The starting design is a 67-residue minibinder that lays two helices and an N-terminal loop against 5-carboxymethyl-2-hydroxymuconate Delta-isomerase from Rickettsiales. Every structure here is computed, and every statement about binding comes from a prediction for the interface, not from a measurement.

Target sequence: MPHAVIEYTTNVNYPTEFAKITQIVHNVMIQSKLFSVKDIKTRSHKIDDFLLGEKGRQGSFVHVTIYLLEGRTILQKQTLSETLLEALQAPLINVDQLTINIQEIVKDTYRKHVRS

Starting binder sequence: NNWYDPKDPTPAGRRKKRAYEARVAASRQRLIDKIERLLAEALAPGSKASPEEIESLTSMLLYGMSQ

Computed backbone of the complex, before any changes:
Amino acid sequence: MPHAVIEYTTNVNYPTEFAKITQIVHNVMIQSKLFSVKDIKTRSHKIDDFLLGEKGRQGSFVHVTIYLLEGRTILQKQTLSETLLEALQAPLINVDQLTINIQEIVKDTYRKHVRS
Amino acid sequence: NNWYDPKDPTPAGRRKKRAYEARVAASRQRLIDKIERLLAEALAPGSKASPEEIESLTSMLLYGMSQ
């Protein structure tokens, strides 16, 4: 752990390559000091089939889910989500809605293997 | 959804670029202001903030200032 997962709608001309947006999220995860850098896994998914409220297919959104192990404080999680929100304002300026969710996972059922 | 195009050289495009840059500066400042408030609270007498929480806030402040 952690995993940062970005979902973005395809109906937007993003002012920068989306790979750069993925990199911004990854860098915020590093700078938070909450994780071992080697464990941070950051990815984005292009979403072709979506609806946003009454706008339907004319609406656009980017949603970021941060999966992390339980045990971080509310202050640590709030700081991480607020930092992500502000860091993404500019590159996502053409997007209708940007949302960040911090999702805790249960430590006792998480398993990891690292190839040496 | 595509109101801003960084490649638009027209007067309207230049105006949108200035507005974009102002939004970038405002976003950076909001982040700095938020983190500074949280750090001040964490360092205040009677705070229960851990060294790890203070380290994370400090790192995020420096990140915001470097943007």

The binder's first helix runs along the target helix carrying Leu75, Glu82, Glu86 and Ala90. Its second helix sets Met60 and Tyr63 between that helix and the one carrying target Val28 and Gln31, while its loop reaches target Ile93 and Asn94. Each variant is made from the best design so far, the incumbent, and compared with it. Mutations are always in the binder.

Q: Loop residue Trp3 rests on target Asn94, Ser27 in the first helix grazes target Glu86 and Gln89, and Tyr63 lies against target Val28, Gln31 and Thr83. What does W3D/S27R/Y63F do?

A: Predicted binding is reduced. The variant has no reliable pose, so its contacts cannot be read and no single mutation can be blamed.

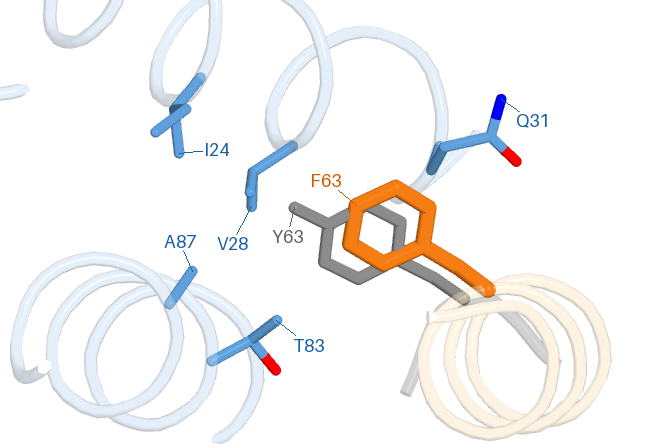
Y63F near target Val28, Gln31 and Thr83, with the old side chain gray, the new one orange and target residues blue. The close-ups each come from a single predicted structure, whose polar contacts are dashed; only those that persist from model to model count as bonds in the text.

Q: Glu53, in the second helix, hydrogen-bonds to target Thr73 and touches Gln76. How does E53Y fare?

A: It is expected to hurt. The tyrosine lies against target Leu75 and Gln76 but loses Thr73, which suggests that the hydrogen bond is worth more than the added packing.

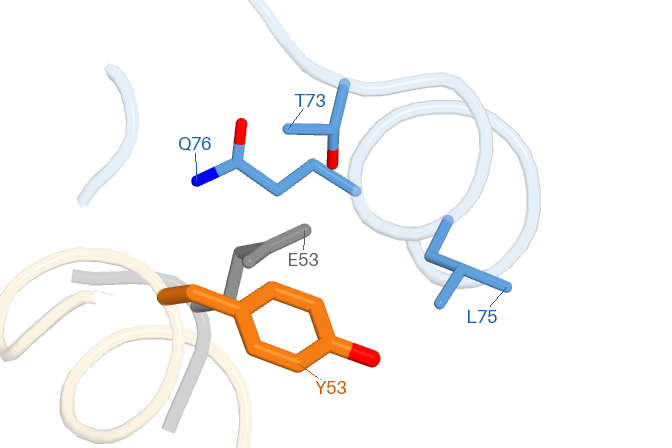
E53Y beside target Thr73, Leu75 and Gln76.

Q: Further along that helix, Ser59 hydrogen-bonds to the backbone of target Gln31 and meets Lys33. What follows from S59G?

A: Predicted binding is essentially unchanged. Glycine only brushes those residues, and binder Met60 trades target Leu80 for Val28. The serine's hydrogen bond appears dispensable.

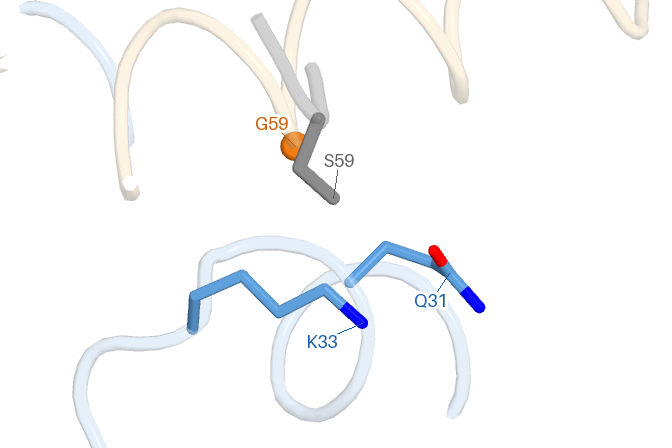
S59G beside target Gln31 and Lys33.

Q: In the first helix, Tyr20 covers target Ala90 and Ile93, while Arg30 has no lasting partner. What happens when both change along with Glu53, the partner of target Thr73, in Y20M/R30K/E53P?

A: The variant is expected to be a much weaker binder, and it cannot be placed with confidence. Proline cannot reproduce the glutamate's hydrogen bond and may strain the helix, though its effect is not isolated.

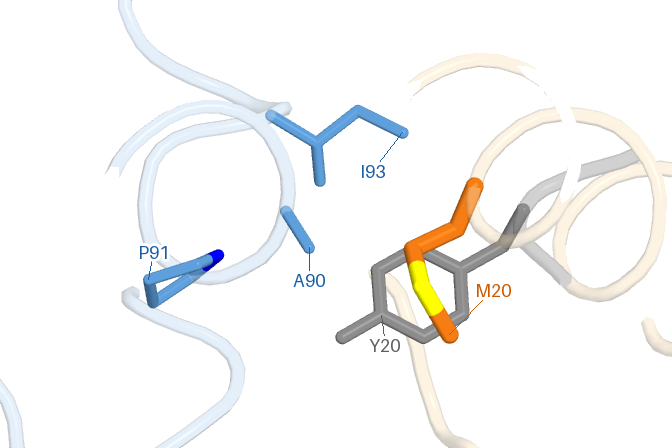
Y20M laid onto the earlier design's pose, near target Ala90, Pro91 and Ile93.

Q: Loop residue Lys7 makes no steady contact with the target. Does K7N matter?

A: Predicted binding stays about level. Asparagine finds no partner either, which probably explains the indifference.

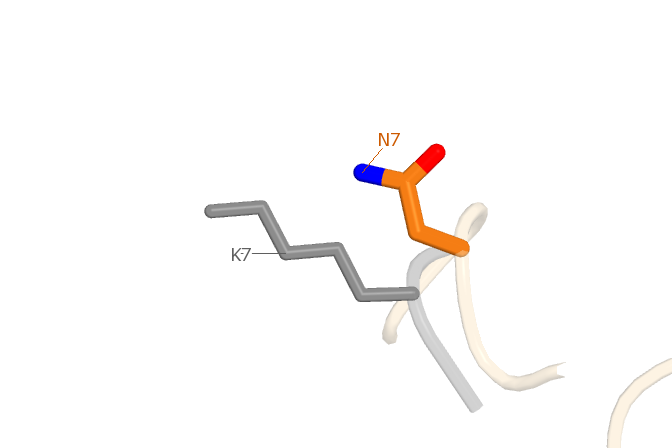
K7N, with the old binder laid onto the new pose and no target residue close enough to draw.

Q: Arg23, in the first helix, just reaches target Ile93. What about R23K?

A: No real change in affinity is expected. Lysine settles against Ile93, but this contact seems to add little.

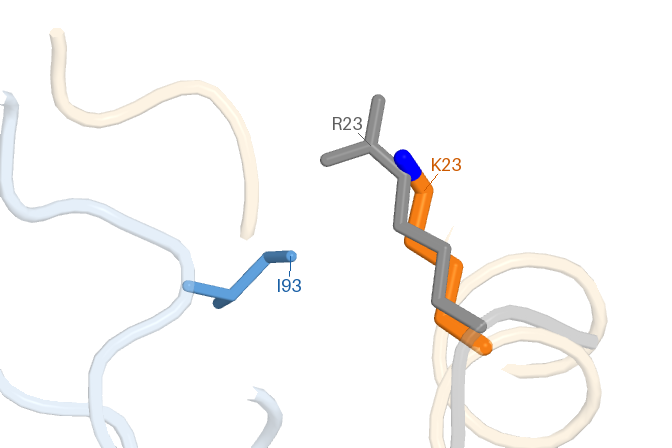
R23K beside target Ile93.

Q: Loop residue Tyr4 leans on target Ile93, and its backbone hydrogen-bonds to Asn94. What is the effect of Y4H?

A: This mutation is expected to reduce affinity. Histidine hardly reaches either residue, and the backbone bond is gone. The larger ring probably holds the loop in place by covering the nonpolar isoleucine.

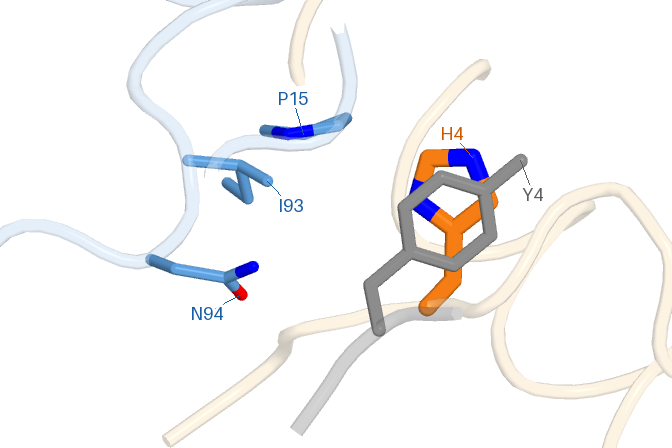
Y4H near target Pro15, Ile93 and Asn94.

Q: In the second helix, Ser56 hydrogen-bonds to the backbone of target Ser32, and Leu57 skims target Leu75 and Thr79. How does S56E/L57A compare?

A: Predicted binding is sharply reduced, with no dependable pose. Glutamate may be too long for the serine's place, and alanine removes nonpolar surface; either could be responsible.

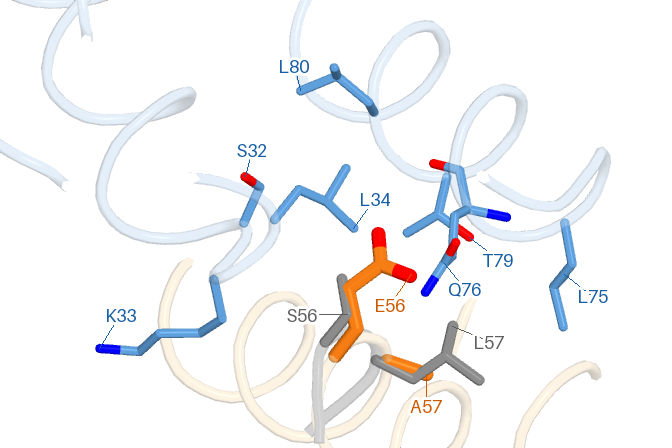
S56E/L57A among target Ser32, Lys33, Leu34, Leu75, Thr79 and Leu80.

Q: Trp3 rests on target Asn94, Arg23 is marginally in touch with target Ile93, and Leu38, in the first helix, meets target Leu75. What comes of W3Y/R23A/L38R?

A: Predicted binding is improved, and this variant becomes the incumbent. Tyr3 keeps the contact with Asn94, and Ala23 has no steady partner. Arg38 still touches Leu75 while adding a hydrogen bond to target Thr79 and a salt bridge to Glu82. Binder Ser27 also gains a hydrogen bond to target Glu86. Arginine's long stem and charged tip suit this mixed surface, making it the likeliest contributor, although the mutations are not separated.

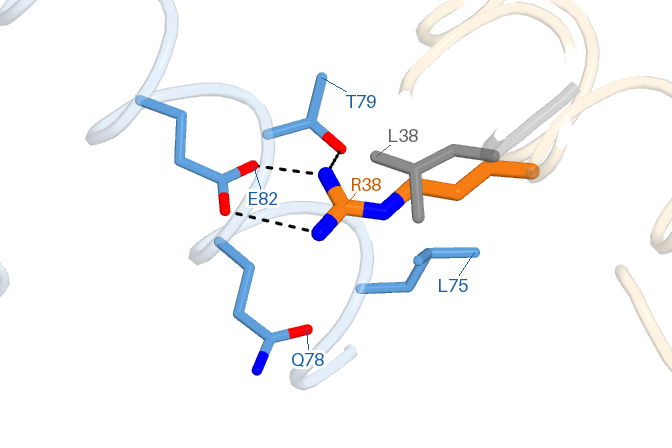
L38R beside target Leu75, Gln78, Thr79 and Glu82.

Q: The loop now has Tyr3 on target Asn94 and Tyr4 on Ile93 and Asn94. Where does Y3Q/Y4N lead?

A: It is expected to hurt badly. Gln3 loses steady contact, and Asn4 hydrogen-bonds to Asn94 but leaves Ile93. Polar amides seem a poor substitute for the rings' packing.

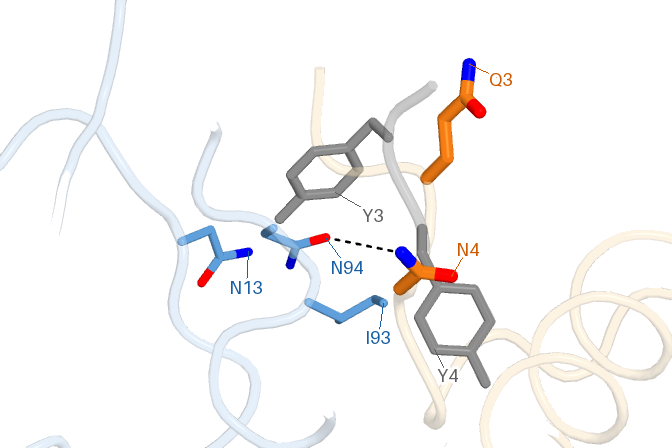
Y3Q/Y4N near target Asn13, Ile93 and Asn94.

Q: Gly64, in the second helix, has no regular contact with the target. What does G64L bring?

A: It is expected to enhance affinity, and the incumbent takes it up. Leucine packs against target Thr83, which binder Leu31 gives up. It probably fills vacant space and may also steady the helix better than glycine.

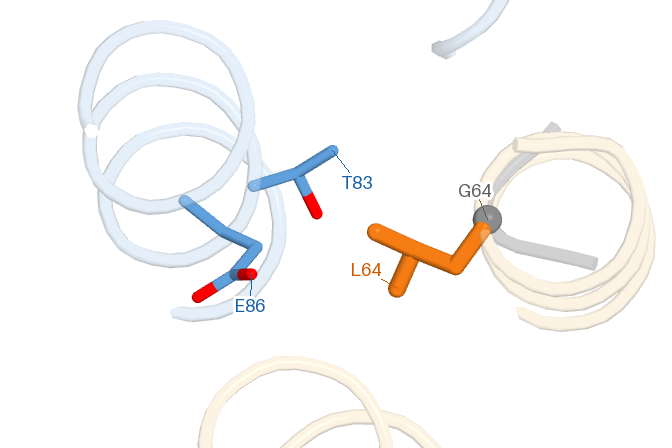
G64L beside target Thr83 and Glu86.

Q: In this incumbent, Tyr20 hydrogen-bonds to the backbone of target Gln89 and Ala90 and lies over Ala90 and Ile93. How does Y20H do?

A: Predicted binding is about the same. Histidine keeps only the Ile93 contact, so the tyrosine's hydrogen bonds appear to count for little.

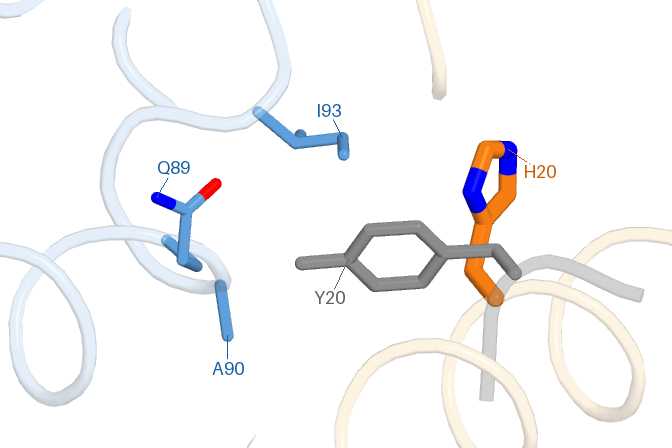
Y20H near target Gln89, Ala90 and Ile93.

Q: Ile35, in the first helix, sits against target Thr79. What happens with I35Y?

A: A far weaker binder is expected. Tyrosine touches Thr79 and hydrogen-bonds to target Thr83, but the pose shifts. The binder's loop picks up target Asn13 and Pro15, while its Tyr20 and Arg28 lose hydrogen bonds to target Gln89, Ala90 and Glu86. The ring is probably too bulky for the original fit.

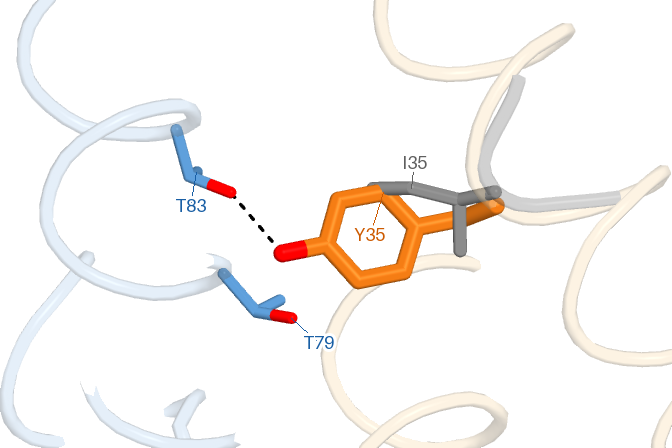
I35Y near target Thr79 and Thr83, with the old binder laid onto the new pose.

Q: Tyr20 contacts target Gln89, Ala90 and Ile93, and Lys34, in the same helix, forms a salt bridge with target Glu82. What is the verdict on Y20L/K34D?

A: Predicted binding is reduced. Leu20 keeps only Ile93, and Asp34 has no steady partner, though binder Arg28 and Leu64 gain contacts with target Glu86. Since histidine at position 20 gives up the same contacts harmlessly, the likelier cause is the negative charge placed near Glu82.

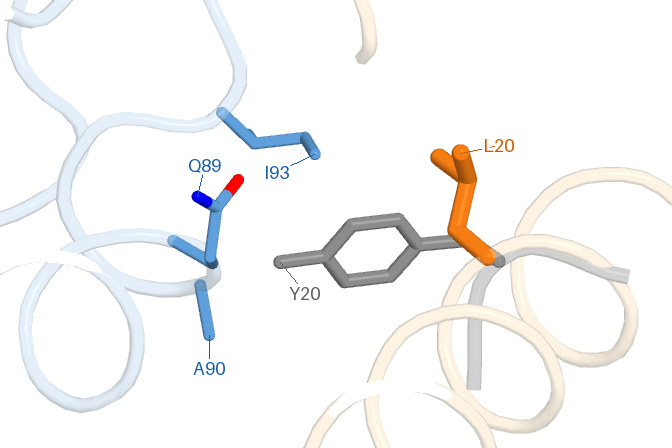
Y20L near target Gln89, Ala90 and Ile93.

Q: Val24, in the first helix, now only grazes target Glu86, and Ser59 still meets target Gln31 and Lys33. What does V24L/S59G give?

A: This variant is expected to be a stronger binder and takes over as the incumbent. Leu24 reaches target Gln89 and Ala90, while Gly59 makes only slight contact. Binder Ser56, Met60 and Tyr63 gain target Leu34, Leu80 and Ala87, respectively. S59G alone is neutral in the starting design, so leucine's longer reach is the more plausible source.

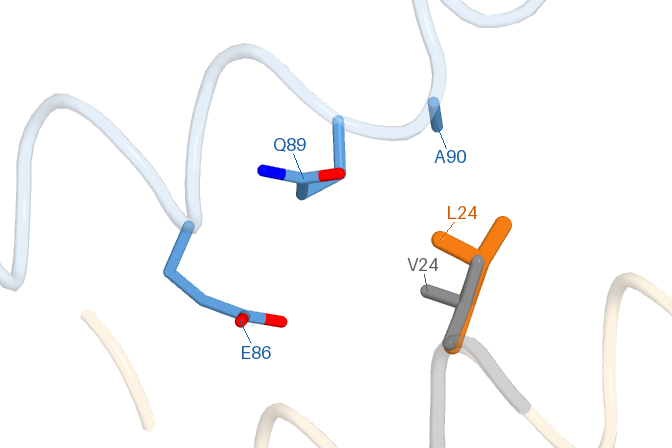
V24L beside target Glu86, Gln89 and Ala90.

Q: Tyr4 holds target Ile93 and Asn94, and Leu57 now packs against target Leu75 and Thr79. How does Y4D/L57I turn out?

A: The pair is expected to reduce affinity. Asp4 scarcely touches Asn94, and binder Tyr3 moves over to Ile93. Ile57 keeps Leu75 but loses Thr79, and binder Ser56 loses its bond to target Ser32. The result fits the other replacements of Tyr4, but the isoleucine may share the blame.

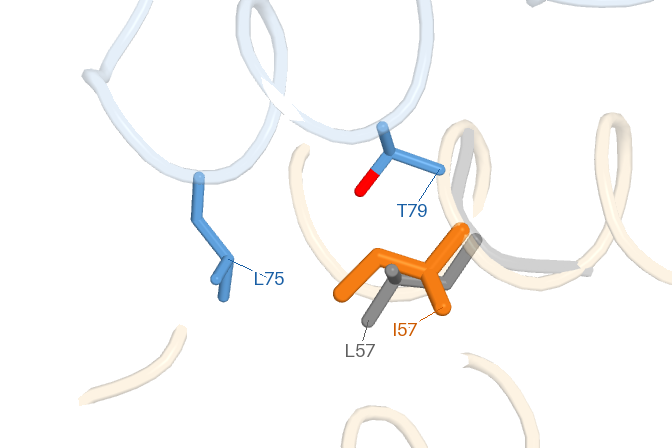
L57I beside target Leu75 and Thr79.

Q: In the first helix, Leu31 lies against target Glu82 and Glu86, while Arg38 engages target Leu75, Gln78, Thr79 and Glu82. What results from L31Y/R38D?

A: Predicted binding is greatly reduced. Tyr31 adds hydrogen bonds to target Thr79 and Thr83, but Asp38 holds none of arginine's contacts, and binder Ile35, Ser56 and Met60 each lose some packing. Repulsion from Glu82 is a plausible cause, as is crowding by the tyrosine.

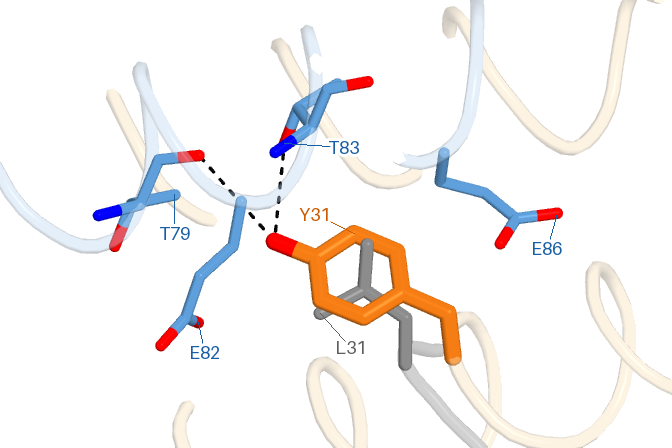
L31Y among target Thr79, Glu82, Thr83 and Glu86.

Q: Met60 nestles among target Val28, Gln31, Ser32, Thr79, Leu80 and Thr83. Nearby, Tyr63 covers target Val28, Gln31, Thr83 and Ala87, and Leu64 meets target Thr83 and Glu86. What does M60Y/Y63F/L64Q do?

A: It is expected to hurt severely. Tyr60 hydrogen-bonds to the backbone of Leu80 but loses Val28 and Gln31, Phe63 keeps only Gln31, and Gln64 hardly meets Thr83. Binder Leu57 also loses its packing. A rigid ring may fit this groove less well than flexible methionine, though all three mutations could contribute.

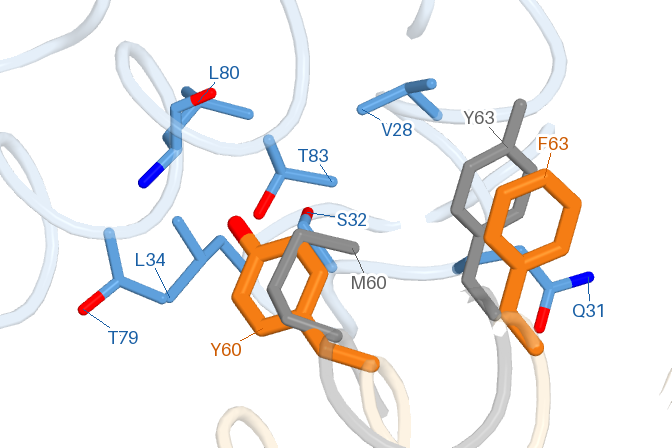
M60Y/Y63F among target Val28, Gln31, Ser32, Thr79, Leu80 and Thr83.

Q: Loop residue Pro9 has no stable contact with the target. What difference does P9D make?

A: Predicted binding is effectively unchanged, and the incumbent stays. Aspartate also has no partner, so the position probably lies outside the interface.

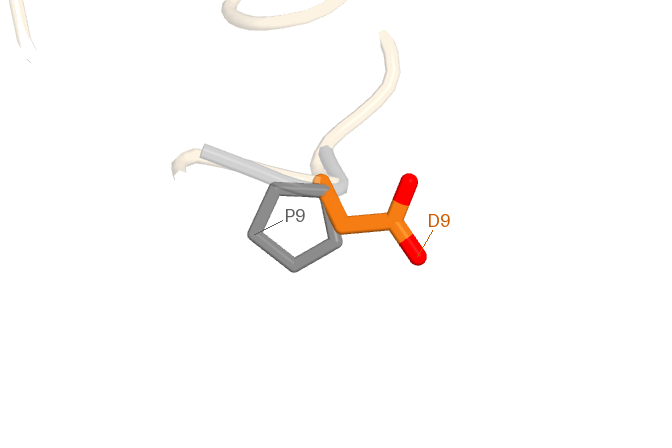
P9D, with no target residue close enough to draw.

The best design overall carries W3Y/R23A/V24L/L38R/S59G/G64L. It is predicted to bind far better than the start, with a confidently modelled interface.

Final binder sequence: NNYYDPKDPTPAGRRKKRAYEAALAASRQRLIDKIERRLAEALAPGSKASPEEIESLTGMLLYLMSQ

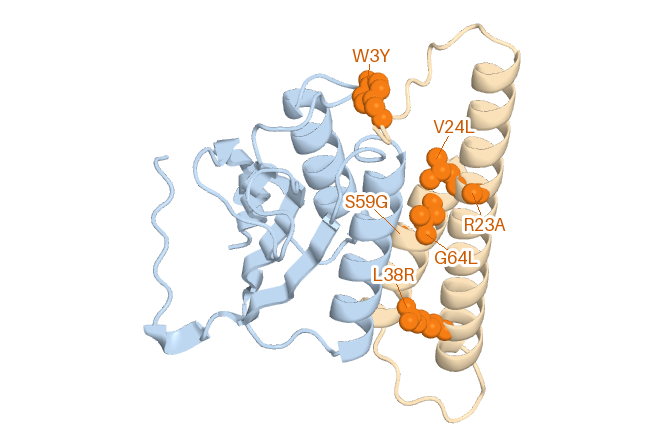
The whole final complex, with the target pale blue, the binder pale orange and side chains that differ from the start as orange spheres.

The predictions favor a binder that fills the groove around target Val28, Thr79, Leu80 and Thr83 with well-fitted, largely nonpolar side chains: Met60, Tyr63 and Leu64, flanked by Ile35 and Leu57. They favor Lys34 and Arg38 facing target Glu82, Leu24 reaching target Gln89 and Ala90, and Tyr4 on target Ile93, with an aromatic neighbor at position 3. At the edge, they favor keeping Glu53 bonded to target Thr73 and the small Ser56 beside target Ser32. Binder positions 7, 9, 20, 23 and 59 tolerate the single mutations tried, while preferences drawn from combined mutations are less certain.

The predictions argue against acidic residues near target Glu82, smaller polar residues at binder position 4, and tyrosine at position 35 or, less conclusively, at 31 and 60. On this target, a new hydrogen bond is not expected to make up for disturbed packing.